The target is a DUF7793 domain-containing protein from Cytophagales.

Target sequence: MKFRENEYTTMFVENGILHFYYKEVDVIDLNVAKICVSERLEFSENNEYPCLVDSAKTHNITKEARDYFAKEGNELITANAILVRSSVFKMIVNFFIQINKPAKPTKMFTNKDQALLWLEQFKN

Starting nanobody, numbered sequentially along its chain: QVQLQESGGGLVQAGGSLRLSCAASGSVSSIFLMTWYRQAPGKQREWVATMFSDGWTDYASSVEGRFTLSRDNAKNTVYLQMNSLKPEDTAVYYCNLMQSDGDYWGQGTQVTVSS

All structures and binding outcomes here are a model's computed predictions, not measurements.

What happens when the nanobody takes F to K at position 32? F32 lies in CDR1 and makes no consistent contact with the target.

Prediction: The design is far less likely to bind, by the model, and the starting nanobody remains the baseline. The variant cannot be placed reliably on the target. Contacts do not explain this, though the aromatic ring may support the shape of CDR1.

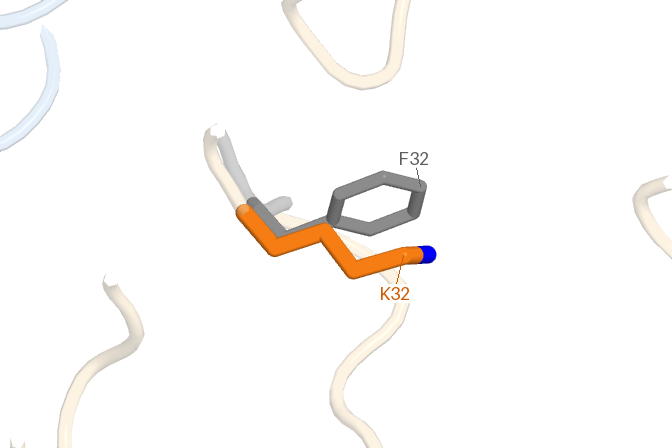
F to K at position 32, with the old side chain gray and the new one orange; target residues, blue in these close-ups, are too distant to appear here. Each close-up shows one of several predicted models, with close polar atoms joined by dashes; the text follows the consensus of the predictions, so the two can differ.

In CDR2, W56 rests against the target's S87 and M91. How does W to M at position 56 fare?

Prediction: The modelled interface improves greatly, and this design becomes the baseline. M56 keeps target M91 and meets K90 in place of S87. Elsewhere, the binder's I31, T50 and F52 gain contacts with target I99, M91 and N94, respectively. A flexible chain in place of the bulky indole probably lets the nanobody settle closer.

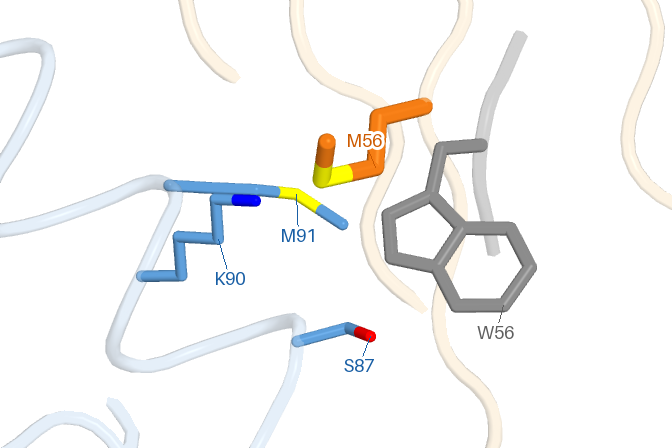
W to M at position 56, with target S87, K90 and M91.

G102 in CDR3 only grazes target K63. What follows from G to R at position 102?

Prediction: This design is inferior by the score, so G102 stays. Arginine makes no more than the same glancing contact. It may be unfavorable to put a positive charge near a lysine, or to lose glycine's backbone freedom.

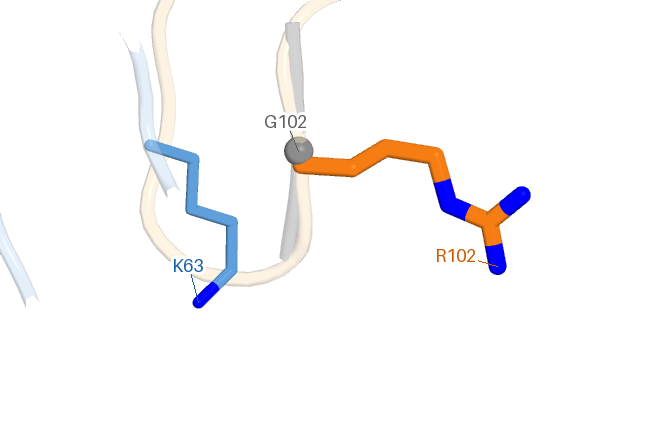
G to R at position 102, beside target K63.

What does S to R at position 100 do? This CDR3 serine lightly brushes the target's K63, F95 and I99.

Prediction: The modelled interaction gets stronger, and R100 joins the baseline. Arginine lies against target I99. Firmer contact there may account for the gain, and since isoleucine is nonpolar, the contact gives no reason to credit the charge.

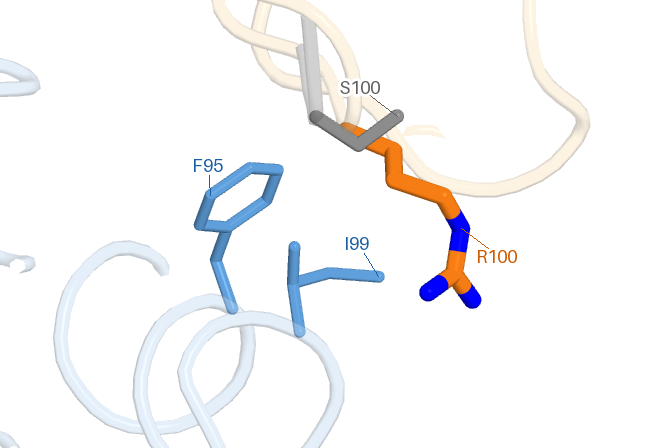
S to R at position 100, with target F95 and I99.

Next along CDR3, D101 has only marginal contact with target K63. How does the design respond to D to Y at position 101?

Prediction: The substitution is predicted to be neutral and is not kept. Y101 finds no lasting partner, which suggests that this position contributes little directly. Binder I31 gains contact with target Q98, while binder D58 loses its hydrogen bond to the S87 backbone, and these shifts may offset each other.

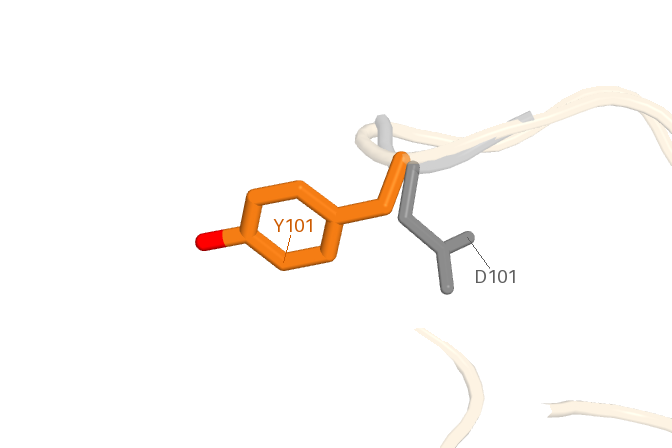
D to Y at position 101, with no target residue near enough to draw.

D58 in CDR2 sits against target S87 and V88 and hydrogen-bonds to their backbone. What is the effect of D to L at position 58?

Prediction: By the model, binding becomes much less likely, and the baseline keeps D58. No dependable bound arrangement emerges. Leucine is similar in size to aspartate but its side chain cannot accept hydrogen bonds, so it probably leaves these backbone groups without a partner.

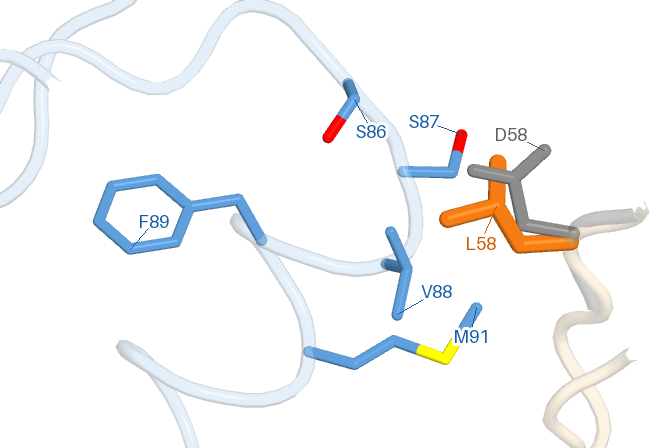
D to L at position 58, overlaid on the earlier design's pose, with target S86, S87, V88, F89 and M91.

D103 in CDR3 forms a salt bridge with target R66 and a hydrogen bond to the backbone of K63. What comes of D to P at position 103?

Prediction: The substitution is predicted to be strongly deleterious and is dropped. The model cannot settle on a complex. Proline has no carboxylate to make either interaction, and its ring may also distort the loop.

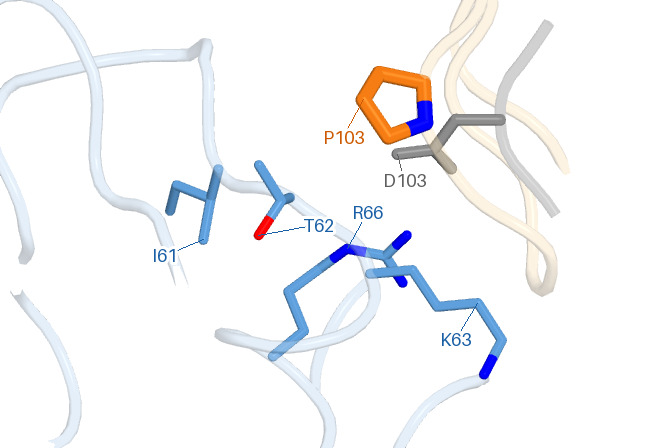
D to P at position 103, with target I61, T62, K63 and R66.

The ring of F52, in CDR2, touches target M91 and N94. How does F to N at position 52 compare with the baseline?

Prediction: The design is superior by the score and becomes the new baseline. N52 retains M91, loses N94 and shows no new hydrogen bond to the target, so the contacts leave the gain unexplained. A smaller, polar side chain may simply be easier to accommodate here.

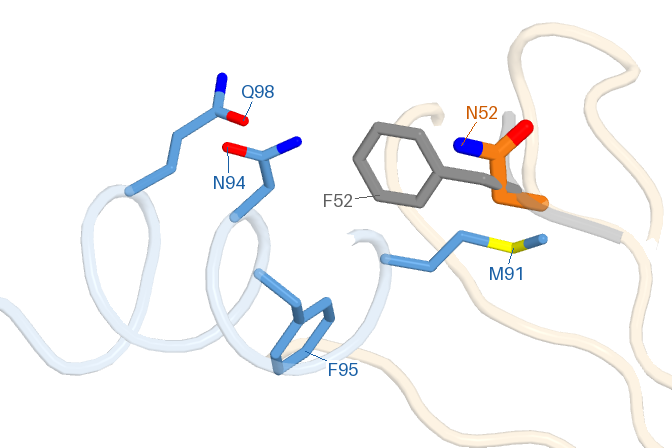
F to N at position 52, with target M91, N94, F95 and Q98.

In this baseline, binder D103 still pairs with target R66 and bonds to the K63 backbone. What happens with D to K at position 103?

Prediction: The modelled interface deteriorates sharply, so D103 is retained. Lysine gives up both interactions and hydrogen-bonds to target N60. Binder T50 shifts from target V88 to M91, M56 reaches target K90, and R100 bonds to the target's I99 backbone, while D58 loses its bond to target S87. The likely cause is that a positive side chain repels R66 where aspartate attracts it.

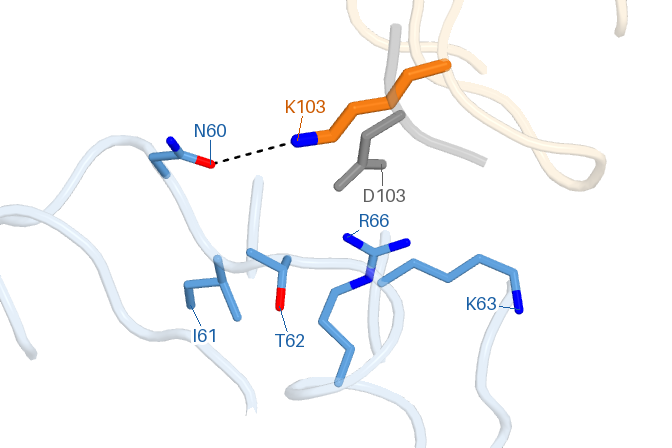
D to K at position 103, with target N60, I61, T62, K63 and R66.

What about D to E at position 58? The binder's aspartate contacts target S87 and V88 and bonds to their backbone, and glutamate carries the same charge on a longer chain.

Prediction: The modelled interaction gets much weaker, and the baseline stands. E58 still touches both residues, but the backbone hydrogen bonds are gone. The extra methylene apparently carries the carboxylate out of position, so charge alone seems insufficient.

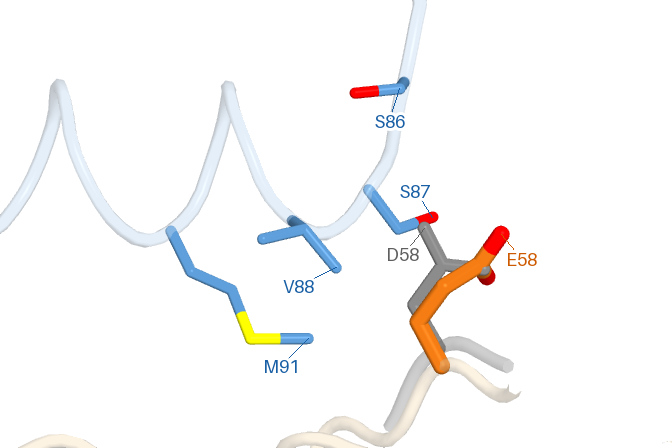
D to E at position 58, with target S86, S87, V88 and M91.

D to Q at position 58 puts a neutral amide in place of that same aspartate, the partner of the target's S87 and V88 backbone. How does this design do?

Prediction: It is far inferior by the score, and D58 again stays. Q58 hydrogen-bonds to target S87 and touches S87, V88 and M91, but does not reproduce the backbone bonds. Binder T50 moves from V88 to M91, which binder M56 no longer touches. Together, leucine, glutamate and glutamine suggest that this site needs both the short reach and the carboxylate of aspartate.

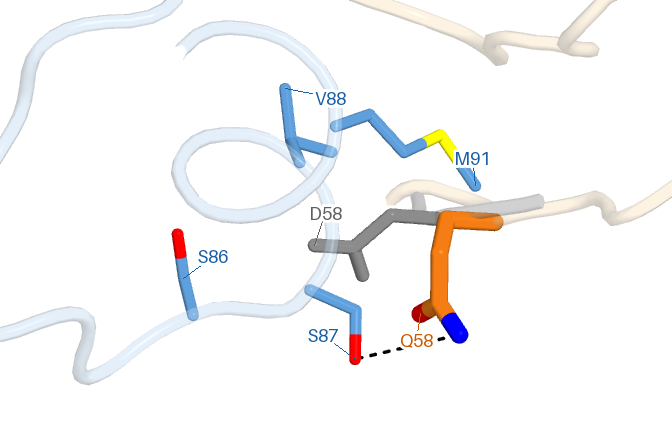
D to Q at position 58, with target S86, S87, V88 and M91.

L33 in CDR1 nestles against M91, I92 and F95, a nonpolar helical patch on the target. What does L to F at position 33 bring?

Prediction: The model rates this design much less likely to bind, and L33 is kept. Phenylalanine touches the same residues. Binder Y37 now meets target V27, N96 hydrogen-bonds to target N60, and the Q99 backbone bonds to target R66. However, binder I31 and M98 lose target I99 and F95, respectively. The larger ring plausibly shifts the nanobody and loosens the surrounding hydrophobic fit.

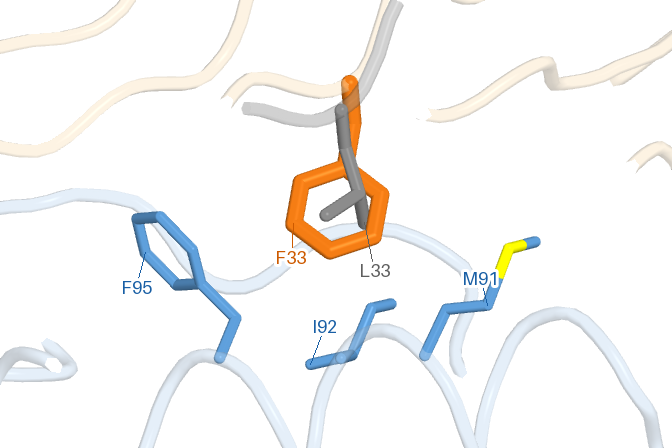
L to F at position 33, with target M91, I92 and F95.

Binder R100 lies against target I99. What results from R to S at position 100, which restores the starting residue?

Prediction: The modelled interaction is essentially unchanged, and the baseline keeps R100. Serine now also rests on I99, and binder D103 gains side contact with target K63. Arginine's earlier advantage thus does not reappear with N52 present, perhaps because even a short side chain reaches I99 in this setting.

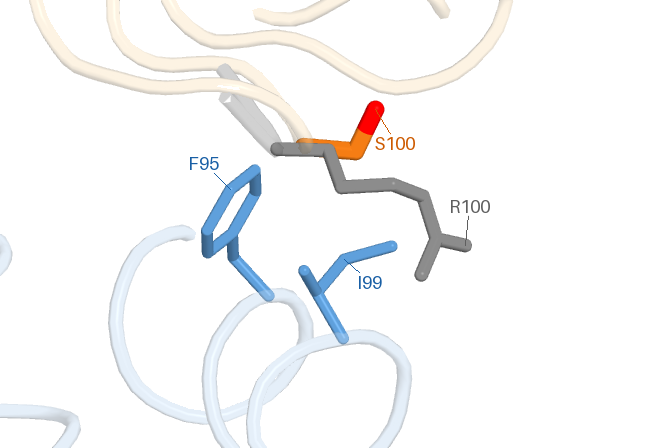
R to S at position 100, with target F95 and I99.

I31 in CDR1 makes nonpolar contact with target F95 and I99. How does I to N at position 31 turn out?

Prediction: The design is about as likely to bind as the baseline, by the model, and I31 stays. Asparagine keeps I99, loses F95 and hydrogen-bonds to target Q98. The polar interaction may make up for the lost hydrophobic one.

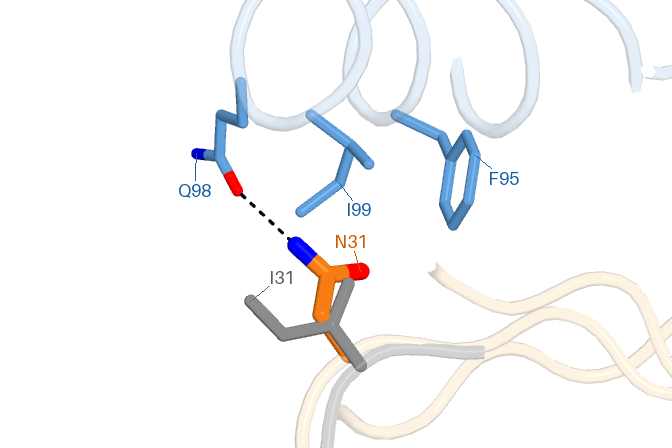
I to N at position 31, with target F95, Q98 and I99.

What is the effect of L to S at position 33, where the binder's leucine meets target M91, I92 and F95?

Prediction: This substitution is predicted to be highly deleterious and is not adopted. The model finds no convincing way to seat the nanobody. Small, polar serine probably leaves the hydrophobic patch poorly covered. Taken with the phenylalanine result, this suggests that both size and nonpolar character matter.

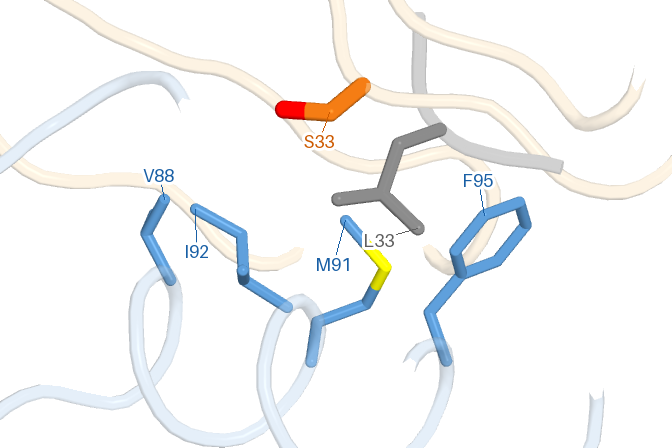
L to S at position 33, with target V88, M91, I92 and F95.

R to Q at position 100 swaps the CDR3 arginine that touches target I99 for an uncharged side chain. What does the model make of it?

Prediction: The two designs are roughly level by the score, so R100 remains. Glutamine also lies against I99. As with serine, that contact appears not to need a positive charge.

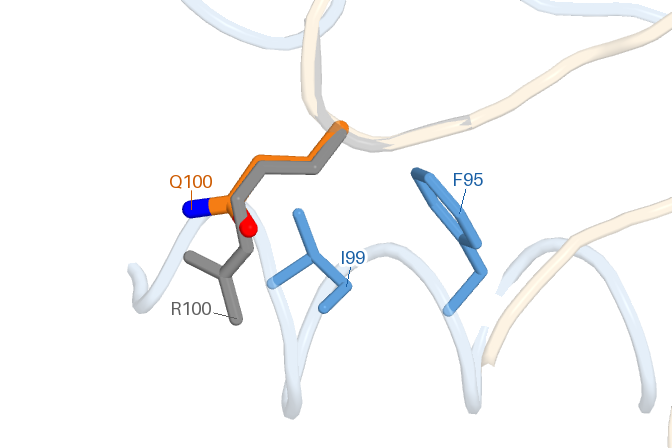
R to Q at position 100, with target F95 and I99.

The best design overall carries W to M at position 56, S to R at position 100 and F to N at position 52. By the model, it is far more likely to bind than the starting nanobody, and its interface is predicted with confidence.

Final sequence: QVQLQESGGGLVQAGGSLRLSCAASGSVSSIFLMTWYRQAPGKQREWVATMNSDGMTDYASSVEGRFTLSRDNAKNTVYLQMNSLKPEDTAVYYCNLMQRDGDYWGQGTQVTVSS

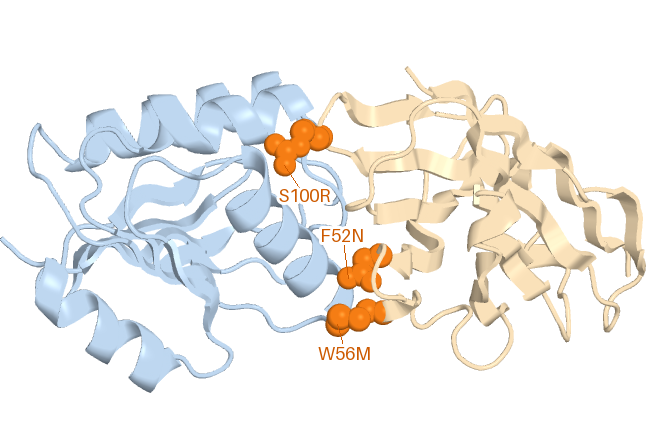
The whole final complex, with the target pale blue, the binder pale orange and the substituted side chains N52, M56 and R100 as orange spheres.

The predictions favor a binder that covers the target's hydrophobic helical surface at V88, M91, I92, F95 and I99 and anchors itself with precisely placed aspartates. Binder D58 bonds to the backbone of target S87 and V88, while binder D103 pairs with target R66 and bonds to the K63 backbone. Position 33 is best served by leucine, a medium-sized aliphatic residue. Binder W47, T50 and M98 add further contact, although no substitution tests them.

Near target M91, the model prefers methionine at binder position 56 and asparagine at 52 to the original aromatic residues. Other positions are more tolerant: 31 accepts isoleucine or asparagine, 101 accepts aspartate or tyrosine, and 100 accepts arginine, serine or glutamine in the final design. The predictions argue against replacing D58, even with glutamate, removing or reversing the charge of D103, and making position 33 either bulkier or small and polar. They also disfavor lysine at 32 and arginine at 102, even though these positions have little or no contact with the target.